# Shaping a minibinder for a bacterial nucleotidyl transferase domain

Our target is a bacterial polymerase nucleotidyl transferase domain-containing protein: MDQKKLVDLKDIVNRFVVELGKKGIQPERILLYGSHASGIADEWSDIDLVVISKDFEKIPSLERLTLLSRAAWPVQASIEALGYTPQEITERGKDSIIWEEIQKNYKVLYKAA

We start from this 73-residue minibinder: MKKLKRKVKRAKRKAKRAERLALKRSPKYRKKVRKAKKTIEELLRKLKKAKGNEELQFELANLIAQYVKQNIL

In silico complex, binder last:
Amino acid sequence: MDQKKLVDLKDIVNRFVVELGKKGIQPERILLYGSHASGIADEWSDIDLVVISKDFEKIPSLERLTLLSRAAWPVQASIEALGYTPQEITERGKDSIIWEEIQKNYKVLYKAA
Amino acid sequence: MKKLKRKVKRAKRKAKRAERLALKRSPKYRKKVRKAKKTIEELLRKLKKAKGNEELQFELANLIAQYVKQNIL
């Protein structure tokens, strides 16, 4: 992934963080995975993100997805995000095809100070 | 709308493949996949009714794709 594309993706993610904050979600980290992380994305590819935040602890999984999609809309980019707590990241094992994909090829685009 | 249709089609294909593989997995996993399919079908019906509402179409197409990743894959 070239430097210009990385700068663009980080800008998109920073705007997404602002929208997440409006909905009560303060991310600890945001990971990029999928075709953008692997360098094979085309113009139709989604920006596949994992948002890690303790604020998801009291939010049911389907509600997390709705919240993430609603936060993504104002950014005007094709964000497709999943949300997990830090504990769920640690405990979510190797029983998932999507977790295997994420662990093999991800980039950290945002980390809280 | 082309991008959202492609996203939904891709998610449905992945779910169908995972369901076929679920026959080789535990009965508990097969039950989880069946329950998830009912939710996905409901979301698909809502998406069809969301014509003319771009924000809702984006939300529902995303939900379908995200839900497949989270609950089937």

The site spans the target's helix from S61 to W73, the strand from I79 to L82, and a loop carrying W44 and D46. The binder lays its third helix against the helix and strand, while its N-terminal end meets the loop. All the structures and binding outcomes we will see are computed, not measured.

Each mutant is built on the best design so far, our working design. Swapped residues are always the binder's, and the partners they touch are the target's.

## L56E/N62T

We begin in helix 3. L56 has no steady partner, while N62 hydrogen-bonds to the target's S69 and the backbone of I79.

Predicted binding after L56E/N62T is better than at the start, so this becomes our working design. E56 stays out of contact, and T62 packs against S69 and E80. The binder's K14 also gains salt bridges to D46 and E80. Compact threonine may seat the helix better, though we cannot separate the swaps.

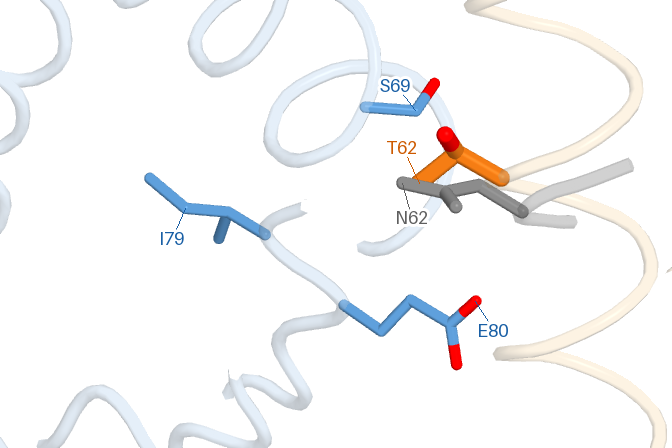
N62T beside target S69, I79 and E80, with the old side chain gray, the new one orange and target residues blue. The close-ups each come from a single predicted structure, whose polar contacts are dashed; only those that persist from model to model count as bonds in the text.

## F58M/E59D/Q66T

F58 rests on the target's A72 and W73. E59 pairs with R70 and bonds to S69 through a backbone link. Q66 hydrogen-bonds to the backbone of L65 and A81.

This mutant is a weaker binder in the prediction, and we leave it. D59 keeps the salt bridge, but M58 finds no lasting contact and T66 packs without the hydrogen bonds. Losing either the ring or the amide could explain it.

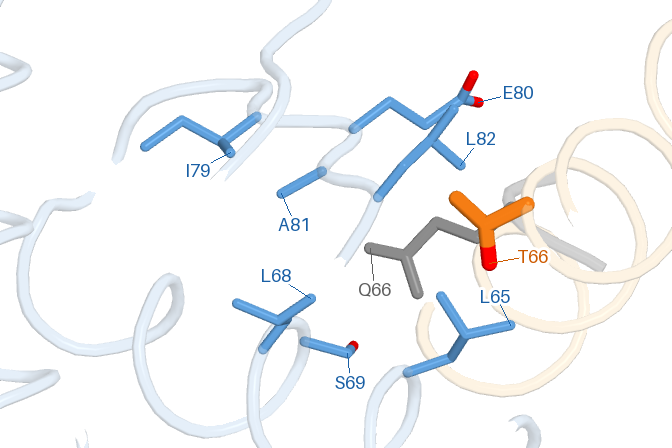
Q66T among target L65, E80, A81 and L82.

## R10I/A65K/L73V

R10 forms a salt bridge with the target's D46, A65 sits against E80, and L73 just grazes S96 through I98.

These swaps make the modelled binder far less sticky, and we drop them. No reliable pose emerges, so there are no new contacts to read. Lysine may crowd the spot alanine fills, but that is a guess.

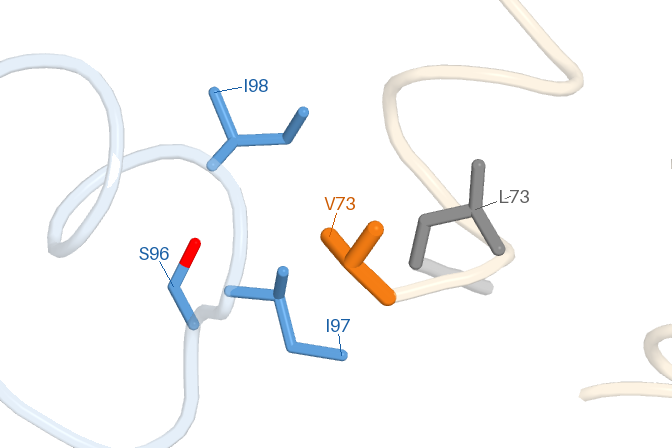
L73V, overlaid on the working design's pose, near target S96, I97 and I98.

## E54D/Q66N/Q70F

E54 only brushes the target's W73. Q66 holds the backbone of L65 and A81, and Q70 hydrogen-bonds to S61.

Against the working design, this mutant loses heavily on predicted affinity. D54 remains marginal. The shorter N66 bonds to A81 but not L65, and F70 merely packs on S61 and L65. Lost hydrogen bonds may be the cost, along with the vanished salt bridges of the binder's K14.

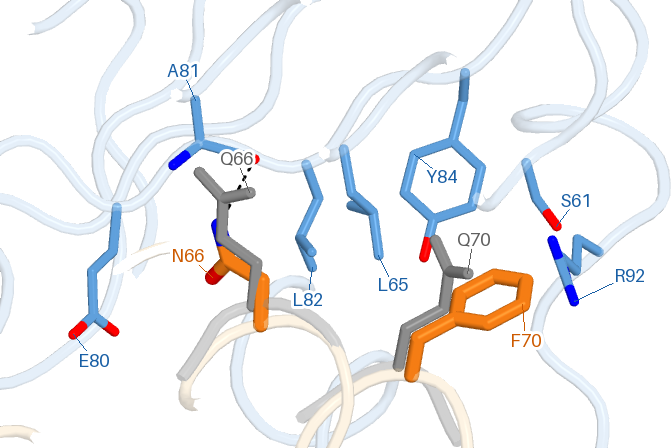
Q66N/Q70F around target S61, L65, A81 and L82.

## F58Y/L63V/K69F

F58 lies on the target's A72 and W73, L63 on L65, and K69 pairs with D48 and E80.

Computed binding is far worse, so the working design stays. Yet Y58 adds hydrogen bonds to the backbone of A77 and I79, V63 still touches L65, and F69 packs on Y33, L82 and I98. Perhaps none of that repays leaving the acidic D48 and E80 without their lysine.

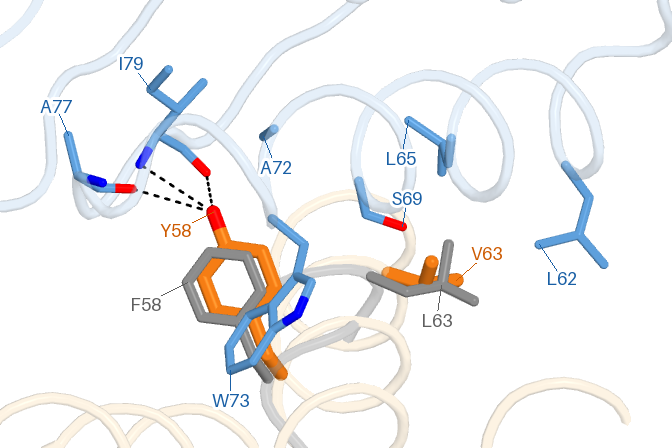
F58Y/L63V with target L65, A72, W73, A77 and I79.

## K3M/E55W/Q66W

K3 leans on the target's W44 and E55 on W73, while Q66 sits amid L65, E80 and A81.

We get a much weaker predicted binder and discard it. It has no trustworthy pose. Tryptophan may be too bulky for position 66, though the other swaps could also be responsible.

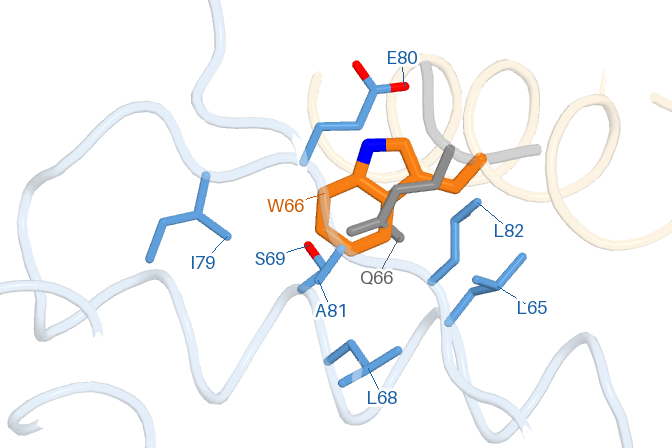
Q66W amid target L65, S69, E80 and A81.

## E55W/L63Q/K69M

Here E55 gives up its place on the target's W73, L63 its place on L65, and K69 its pairing with D48 and E80.

The binder is expected to be far less sticky, and we move on. Again the pose is uncertain. Chemically, methionine cannot form salt bridges, and glutamine is a poorer partner for a leucine.

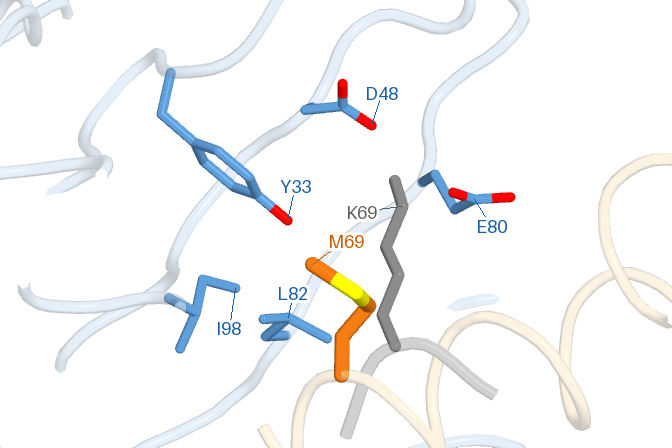
K69M near target Y33, D48, E80 and I98.

## K3H/R6E/Y67F

K3 and R6, near the N-terminus, both lie against the target's W44. Y67 covers L62 and L65.

This mutant wins on predicted affinity, and we carry all three swaps forward. Each keeps the same partners, and the binder's M1 now settles on W73, A77 and S78. Phenylalanine plausibly suits the leucines without needing a hydroxyl, but the N-terminal packing could matter as much.

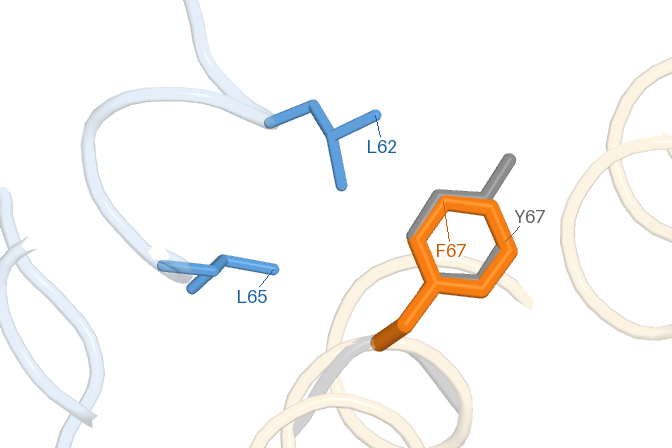
Y67F against target L62 and L65.

## R10G/K14N/L63E

R10 now packs on the target's W44 and bonds to its backbone. K14 pairs with D46 and E80, and L63 touches L65.

Predicted binding falls far below that of the working design, which we keep. G10 and N14 lose touch with the target, while E63 packs on L65 and hydrogen-bonds to T66. Stripping positive charge from beside an acidic patch probably hurts, and glycine may loosen helix 1.

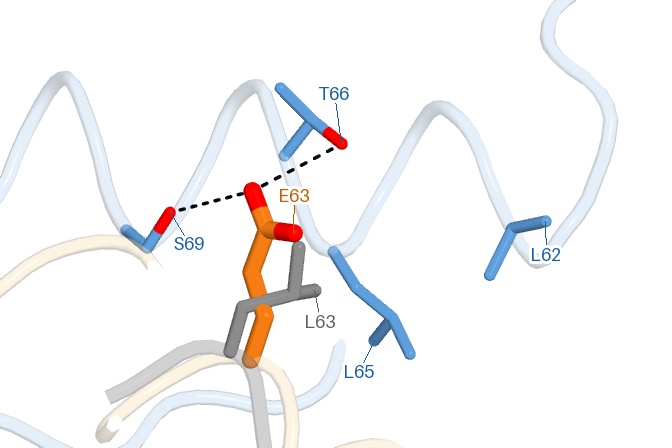
L63E beside target L62, L65 and T66.

## E55W/Q66M

E55 rests on the target's W73, and Q66 bonds to the backbone of L65 and A81.

This is a far weaker binder by prediction, and we set it aside. W55 makes no stable contact, and the binder's M1 loses its packing. M66 fills glutamine's place but cannot make its hydrogen bonds, which suggests that packing alone is not enough there.

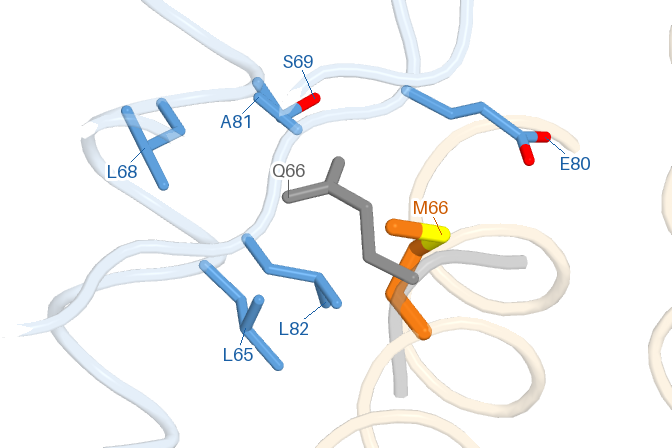
Q66M among target L65, E80, A81 and L82.

## E6V/Q66D/F67Q

E6 touches the target's W44, Q66 lies against L65, E80 and A81, and F67 covers L62 and L65.

The swaps leave the modelled binder much less sticky, so none is kept. V6 loses W44, and Q67 loses L62. D66 gives up the backbone bonds and puts a negative charge near E80, which likely repels it.

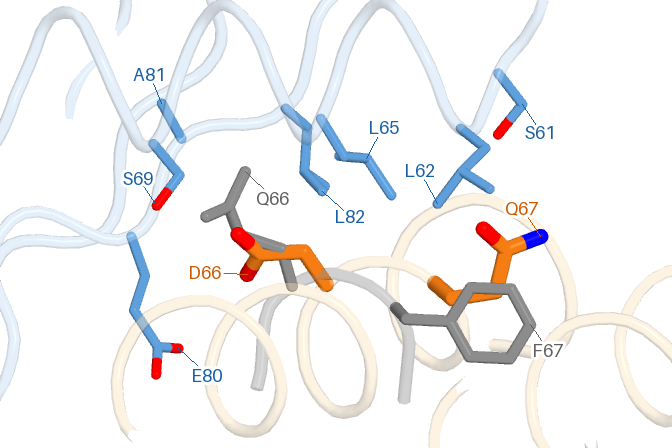
Q66D/F67Q with target L62, L65, E80 and A81.

## E6Y/E55P/F58N

E6 sits on the target's W44, E55 on W73, and F58 on both A72 and W73.

The mutant loses badly on computed affinity, and the working design stands. None of the new residues holds a contact, and the binder's K7 loses D46, S78 and E80. Proline may distort helix 3, while asparagine cannot replace a broad aromatic face.

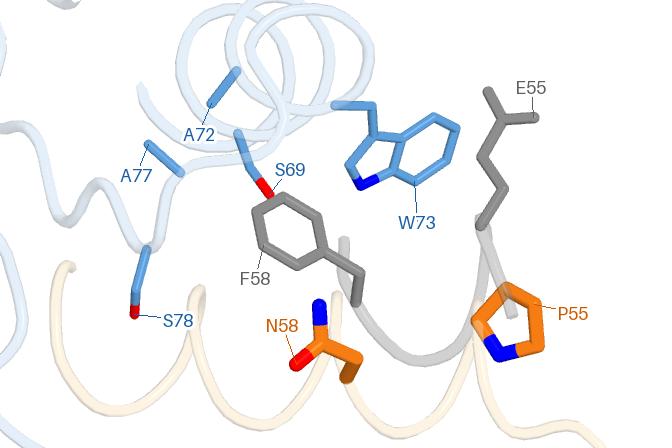
F58N/E55P near target A72, W73 and A77.

## E55D/T62R/Q66R

E55 touches the target's W73, T62 fits against S69 and E80, and Q66 links to the backbone of L65 and A81.

Binding is predicted to be far worse, and we reject the set. D55 loses W73, R62 only skims I79, and R66 bonds to S69 and the L65 backbone but not A81. The whole binder shifts, perhaps because the arginines need too much room.

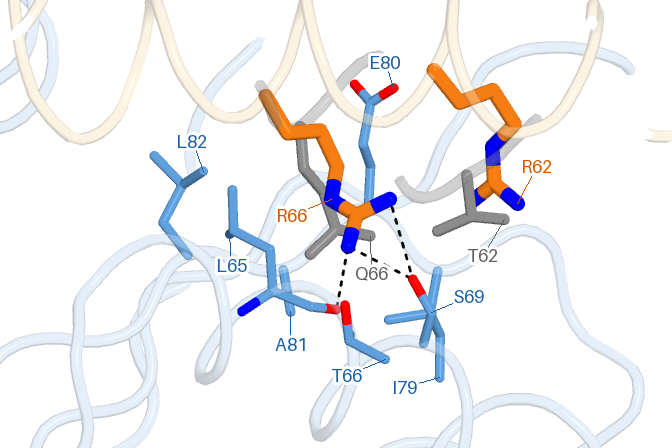
Q66R/T62R around target L65, S69, I79 and E80.

## T39L/E59T

T39, in helix 2, scarcely reaches the target's L62. E59 packs on R70 and forms a salt bridge with it.

The result is a weaker predicted binder, which we pass over. L39 now packs on L62, and T59 touches S69 and R70 without the salt bridge. The binder's M1 and E6 also lose packing, so the contacts point to no single cause.

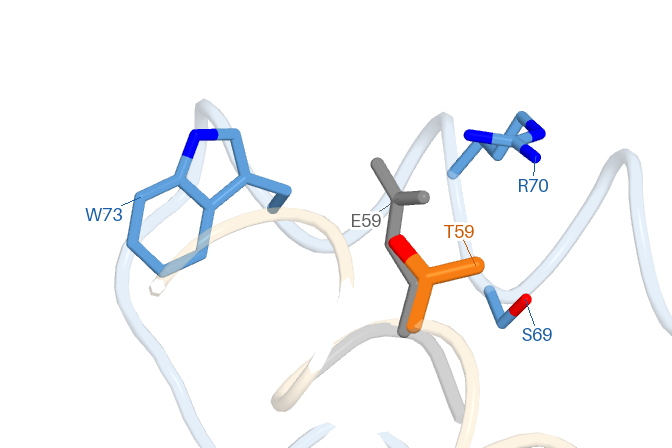
E59T beside target S69, R70 and W73.

## E55K/Q70D/N71K

E55 lies on the target's W73, Q70 bonds to S61 and touches L65, and N71 has no regular partner.

These swaps make the binder stickier in the prediction, and we adopt them. K55 stays on W73, D70 keeps L65 and bonds to Y84, and K71 takes over S61. The binder's L73 gains a backbone-to-backbone hydrogen bond with I98. This richer network at the C-terminus may explain the gain.

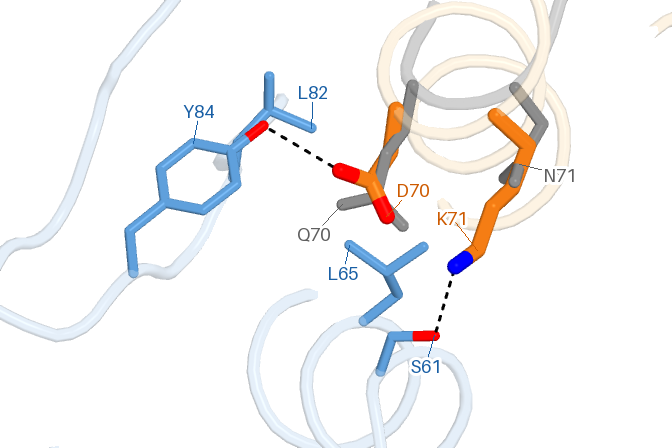
Q70D/N71K with target S61, L65 and Y84.

## K55M/E59W

K55 rests on the target's W73. E59 packs on R70, now without a salt bridge, and keeps its backbone link to S69.

The mutant ties on predicted affinity, so we retain the working design. M55 still packs on W73 and W59 on R70, although the S69 link goes. Preserved packing may be enough here.

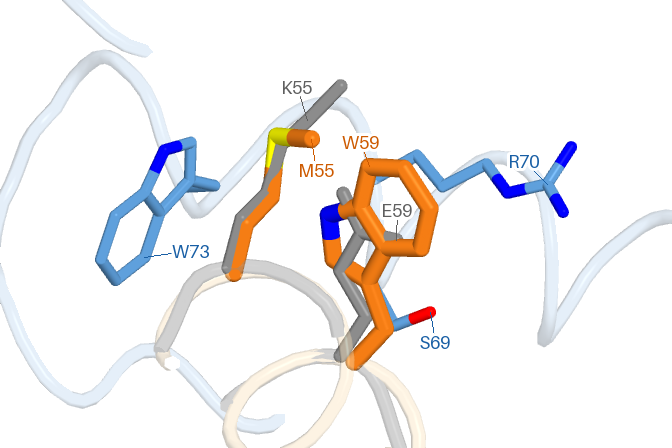
E59W/K55M near target S69, R70 and W73.

## What this target wants

Our best design combines L56E/N62T, K3H/R6E/Y67F and E55K/Q70D/N71K, and is predicted to bind far better than the start, with a confidently modelled interface.

Its sequence is: MKHLKEKVKRAKRKAKRAERLALKRSPKYRKKVRKAKKTIEELLRKLKKAKGNEKEQFELATLIAQFVKDKIL

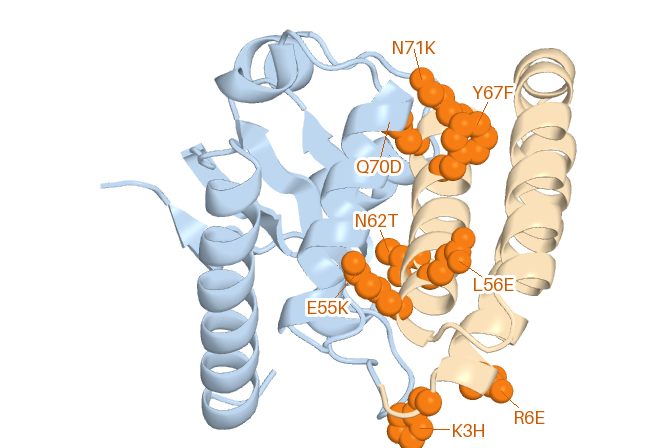
The final complex, with the target pale blue, the binder pale orange and side chains that differ from the start as orange spheres.

Because swaps came in groups, our lessons about single positions are inferences. Along binder helix 3, the predictions favor phenylalanine at 58 against the target's A72 and W73, compact residues at 62 and 65, and leucine at 63 with phenylalanine at 67 over the target's leucines. They favor glutamine at 66, bonding to the target's backbone: every mutant replacing it fares worse.

They also favor positive binder residues, K7, K14 and K69, facing the target's acidic D46, D48 and E80, with the binder's R10 on W44. At the C-terminus, polar D70 and K71 suit the target's Y84 and S61. Position 55 accepts lysine or methionine against W73, and 59 can tolerate tryptophan.

The predictions argue against removing those positive charges, crowding positions 62 and 66, placing an acid at 66, and putting glycine or proline into the contacting helices.